User: Which surface does this minibinder cover on the antitoxin SocA-like Panacea domain-containing protein from Candidatus Roizmanbacteria?

Target: MTQRQTQYLIFFLYLKRLQKNSEIPSPLKLEFYIAILIALKYKNKFFIRPNYKVDHVGKPYSHAPGNYGDIDVYSDMIYWLVEVTLIRNKAQQLNNETSSVIRHLNSDEEFKDHSNKYLSLIAPIIHVDTKDYFDISLIKSKVQGKKIYIKPYNIENFLSITLARNNLLDMENYSKRIFKEFSLN

Starting binder: DEDIKYLAFELLLAFQNEHFFRRRGDRRRARYYRRKADRLIRVAKELFGDEFAERLERFIQDEFFD

Reply: Mainly through its first helix, it covers the target's helical face from Phe32 to Ala39, the strand around Phe47, and loops around Lys43 and Gly58. All structures and effects on binding here are computed predictions, not measurements. Each mutant is compared with the reference, the best design so far.

User: What happens with Y6L and F64V?

Reply: The mutant ranks far lower. Binder Tyr6 normally rests against target Phe32 and Gly58 through Pro60, while Phe64, in the third helix, meets target Lys43. The mutant cannot be placed reliably, so its contacts offer no explanation.

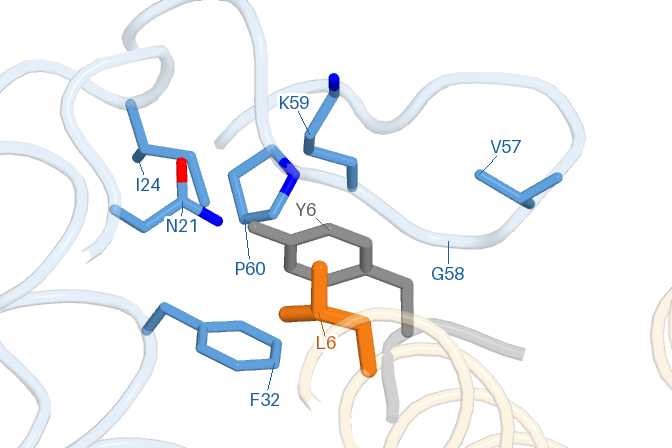
Y6L is shown with the old side chain gray, the new one orange, and target residues including Phe32 and Lys59 blue. These views use one predicted model apiece and draw its polar contacts as dashes; the text follows the consensus of the predictions, so the two can differ.

User: And Y6L with F9Y?

Reply: That ranks lower. Leu6 loses target Gly58 and Pro60, and the more polar Tyr9 trades target Ala35 and Ala39 for Phe11 and Tyr33. The binder shifts, breaking its Leu7 backbone hydrogen bond to target Val57. Either edit could be responsible.

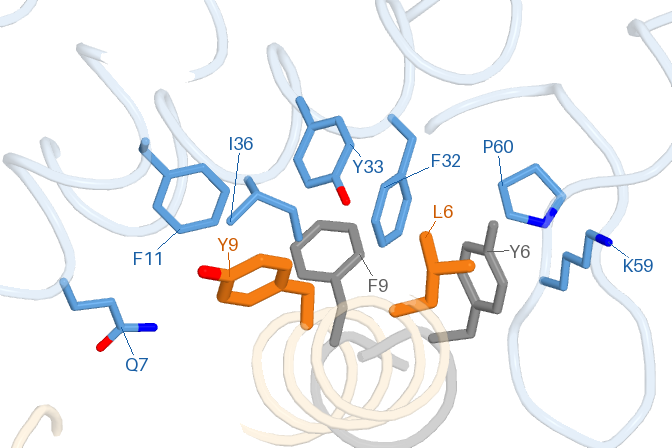
F9Y and Y6L appear with target Phe11, Phe32, Ile36 and Lys59.

User: What about R23D?

Reply: It ranks higher and becomes the reference. Late in the first helix, Arg23 only grazes target Asn44, whereas Asp23 hydrogen-bonds to it. A short carboxylate may suit that loop's amide better than a long, positive side chain.

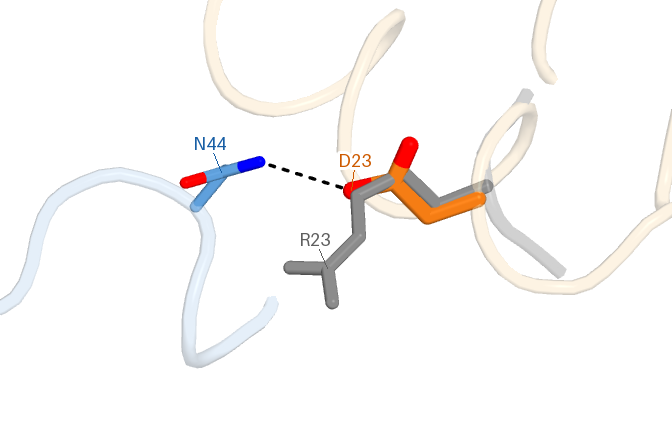
R23D is shown beside target Asn44.

User: How do L7K and L13F fare?

Reply: Together they rank far lower. Lys7 still touches target Val57, but hydrogen-bonds to the backbone of His56 instead. The bulkier Phe13 leaves target Ile48 for Ala35, Ile36 and Ala39, while binder Phe9 loses both alanines. The rings may compete for space, though neither edit is isolated.

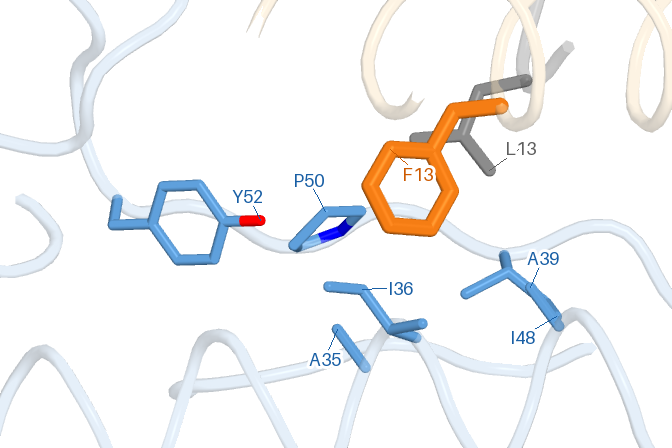
L13F appears among target Ala35, Ala39, Ile48 and Pro50.

User: What does F9L do alone?

Reply: This mutant ranks lower. Leu9 keeps target Phe32 and Ile36 and adds Phe11, but gives up Ala35 and Ala39. Phenylalanine's flat ring probably spans this nonpolar face better than branched leucine.

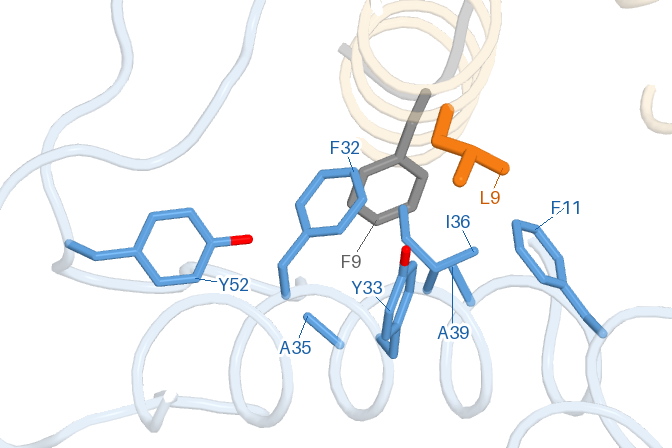
F9L is drawn with target Phe11, Phe32, Ala35, Ile36 and Ala39.

User: And L13G with L40I?

Reply: They rank far lower. Glycine removes the side chain lying against target Ile48 and Pro50, and may loosen the binder's helix. Binder Leu40, in the second helix, only brushes target His56 beforehand. With no dependable placement for the mutant, the cause stays uncertain.

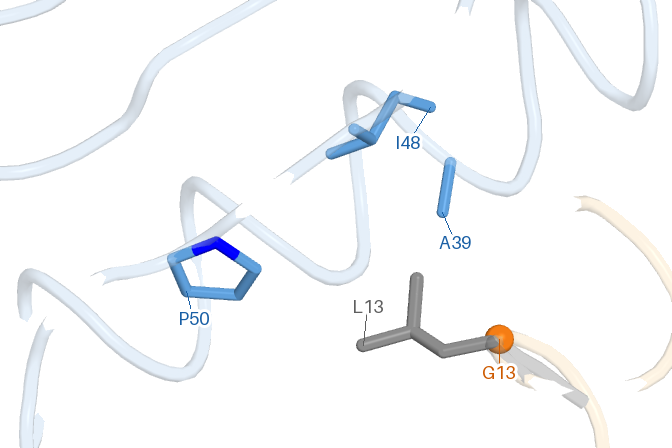
L13G is shown near target Ala39, Ile48 and Pro50.

User: Suppose Y6L comes with D23R?

Reply: The result ranks far lower. Leu6 again loses target Gly58 and Pro60, and the binder shifts off Val57. The restored Arg23 hydrogen-bonds to target Asn44 here, so that bond alone cannot explain aspartate's earlier advantage.

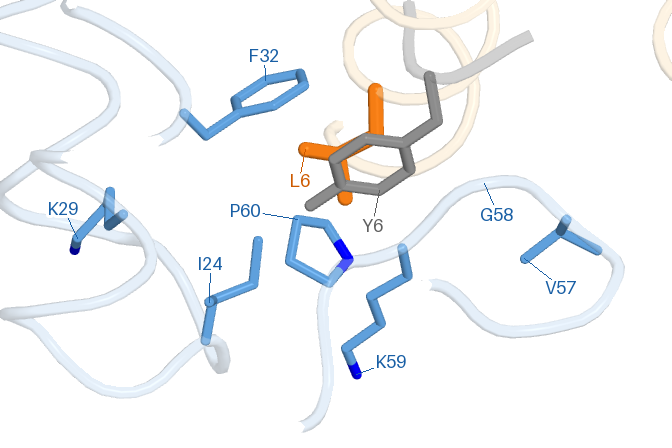
Y6L appears with target Ile24, Phe32, Val57 and Lys59.

User: What about N17R and F59R?

Reply: This pair ranks higher, and both join Asp23 in the reference. Like Asn17, Arg17 lies against target Phe47 and hydrogen-bonds to the Ile48 backbone. In the third helix, Phe59's contact with target Gln3 gives way to Arg59 skimming Gln7. Binder Leu12 gains target Leu40, and binder Gln16 bonds to the target's Phe46 backbone, so the benefit may be indirect.

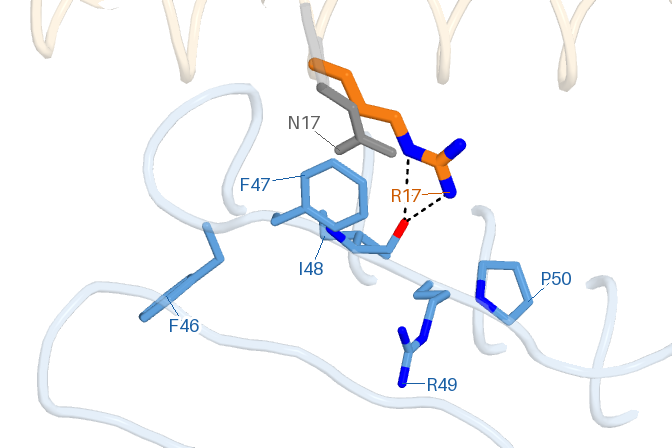
N17R is drawn alongside target Phe46, Phe47 and Ile48.

User: How do L7K and L13F do on this reference?

Reply: They rank lower. Lys7 lacks the backbone bond to target Val57. Phe13 keeps target Ile48 this time but loses Pro50, and again takes Ala35 and Ala39 from binder Phe9, consistent with crowding.

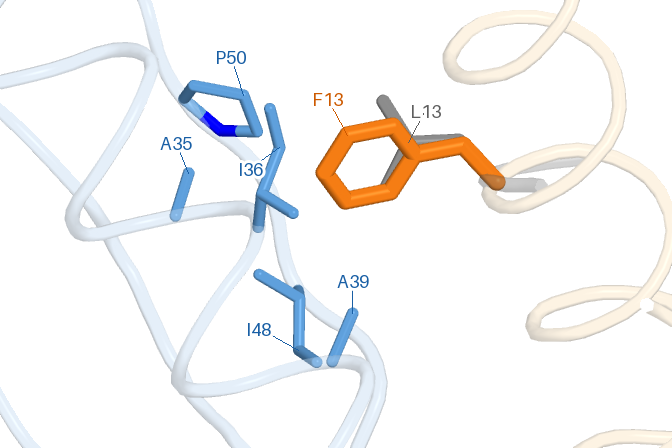
L13F is shown with target Ala35, Ile36, Ala39 and Ile48.

User: And E10D?

Reply: It ranks lower. Glu10 lies against target Gly58, whereas Asp10 hardly reaches Val57 or Gly58. Since the charge is unchanged, the shorter reach is the likely cause.

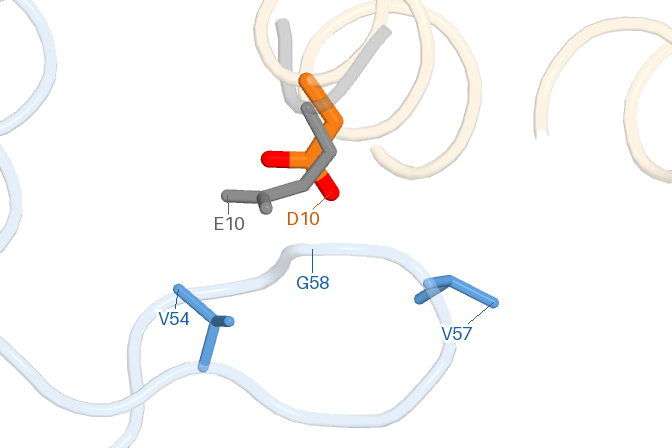
E10D appears beside target Val54, Val57 and Gly58.

User: What comes of Y6L with A14G?

Reply: That mutant ranks far lower. Leu6 holds target Phe32 and Lys59 without Gly58 or Pro60, and the binder's backbone bond to Val57 disappears. Binder position 14 has no consistent target contact either way, but glycine could destabilize the helix.

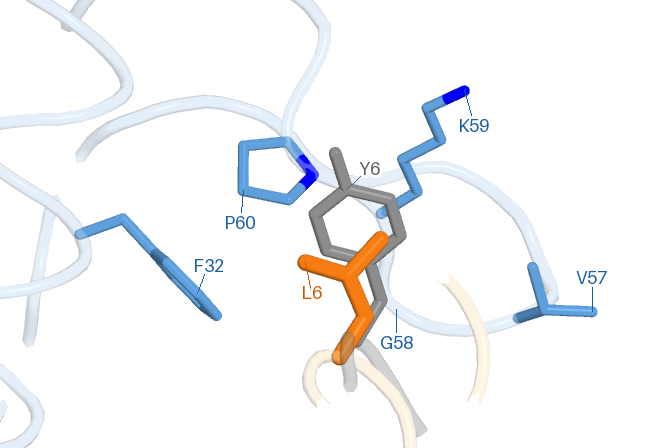
Y6L is drawn with target Phe32 and Val57 through Pro60.

User: How about K5F and Q16S?

Reply: These rank higher, and both enter the reference. Lys5 touches target Phe32 and hydrogen-bonds to target Tyr33; Phe5 instead meets the aromatic target Tyr14. The smaller Ser16 keeps Gln16's bond to the target's Lys43 backbone, dropping Phe46 and Ile48. Binder Glu2 and Tyr6 gain hydrogen bonds to target Asn21, and Tyr6 reaches Leu18. The helix's beginning may sit better, though neither edit can be credited alone.

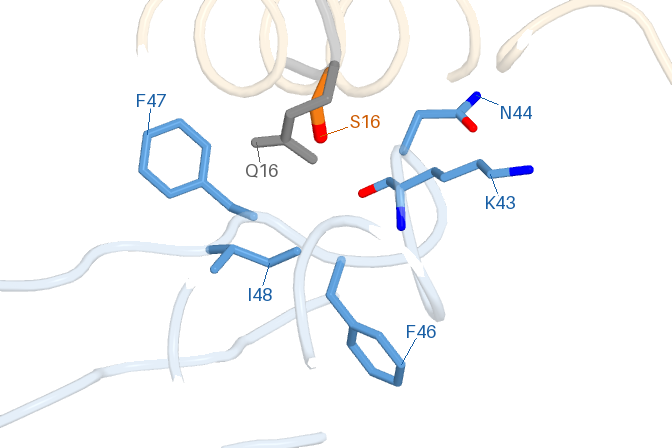
Q16S is shown near target Lys43, Phe46 and Ile48.

User: And F9W with R24Y?

Reply: The combination ranks far lower. Trp9 reaches target Phe11, Leu15 and Leu40 but, like leucine and tyrosine there, loses Ala35 and Ala39. Tyr24 rests on target Asp76, replacing Arg24's hydrogen bond to Ser75. A poorer ring fit, the missing bond or both may matter.

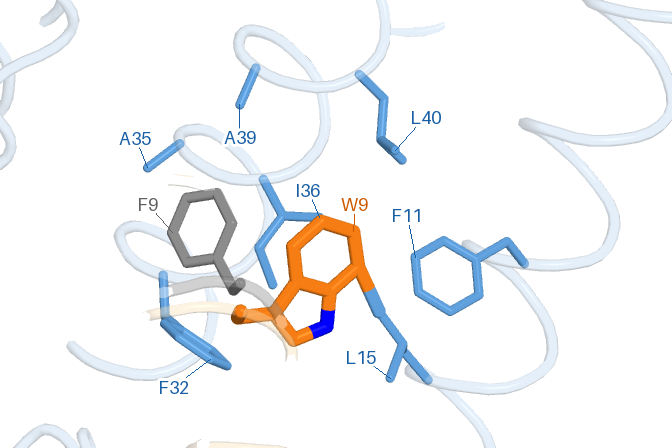
F9W appears among target Phe11, Leu15, Phe32, Ile36 and Leu40.

User: What does Y6S do?

Reply: It ranks about level, and the reference stays. Ser6 retains only target Gly58 and Lys59, while binder Glu2 moves its hydrogen bonding from target Asn21 to Ser22 and the Glu23 backbone, perhaps compensating. The tyrosine ring therefore seems dispensable in this design.

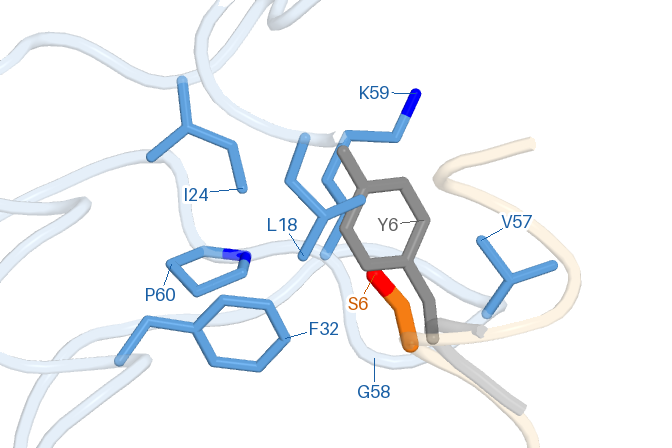
Y6S is drawn with target Leu18, Phe32, Gly58 and Lys59.

User: What about Y6E with S16N?

Reply: This one ranks far lower. Glu6 loses target Leu18, Asn21, Ile24 and Pro60 and puts a charge beside nonpolar Phe32, which may be costly. Asn16 touches target Lys43 without serine's backbone bond, and binder Glu63 loses its salt bridge to that lysine. The two edits' effects cannot be separated.

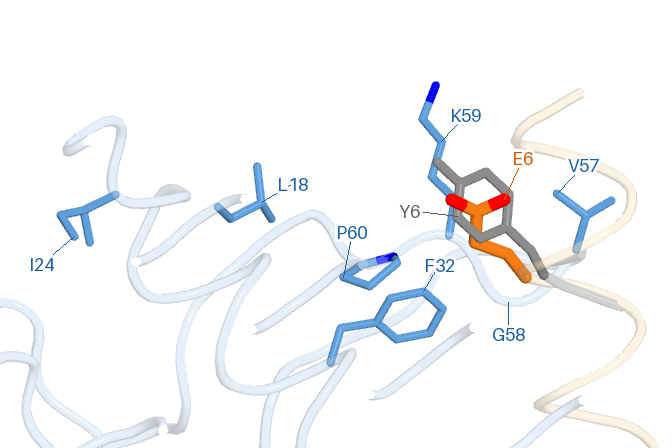
Y6E is shown beside target Phe32, Gly58 and Lys59.

User: And Y6I with R59K?

Reply: They rank lower. Ile6 keeps only target Phe32, Gly58 and Lys59, and neither side chain at binder position 59 steadily contacts the target. Since serine is tolerated at position 6, lost ring contacts seem an insufficient explanation. Binder Leu7 also loses its packing and backbone bond with target Val57, which may matter more.

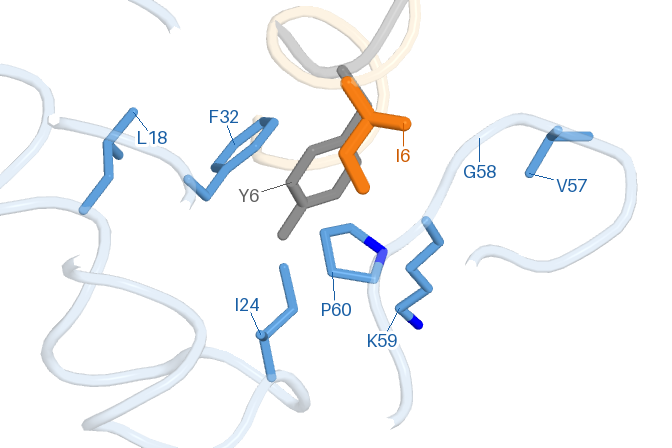
Y6I appears with target Phe32, Val57, Gly58 and Lys59.

User: Which design is best overall?

Reply: The reference carrying K5F, Q16S, N17R, R23D and F59R, which ranks far higher than the start and has a confidently predicted interface.

Final binder: DEDIFYLAFELLLAFSREHFFRDRGDRRRARYYRRKADRLIRVAKELFGDEFAERLERRIQDEFFD

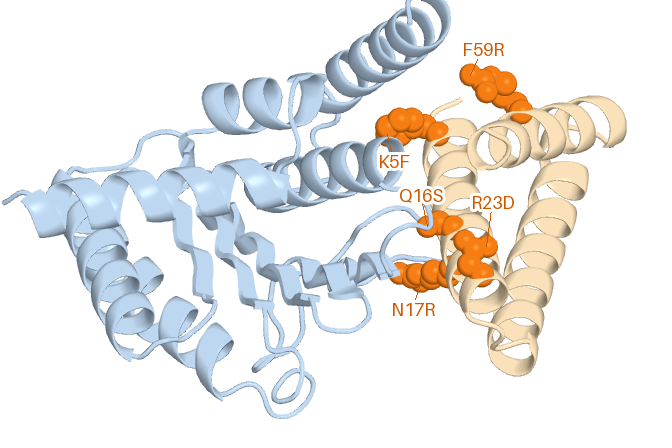
The whole complex shows the target pale blue, the binder pale orange, and side chains that differ from the start as orange spheres.

User: What does this target want from a binder?

Reply: The predictions favor a first helix with closely fitted nonpolar side chains: binder Phe9 across target Phe32 to Ala39, and Leu13 on target Ile48 and Pro50. They also favor Glu10's reach to target Gly58, Leu7's backbone bond to target Val57, and a short acceptor, Asp23, beside target Asn44. Binder position 6 accepts tyrosine or serine. Aromatic Phe5 with small Ser16, and Arg17 with Arg59, are supported only as pairs.

The predictions disfavor leucine at binder position 9 and aspartate at 10. Paired edits also suggest avoiding larger rings at 9, phenylalanine at 13, lysine at 7, glycine within the first helix, and leucine, isoleucine or glutamate at 6.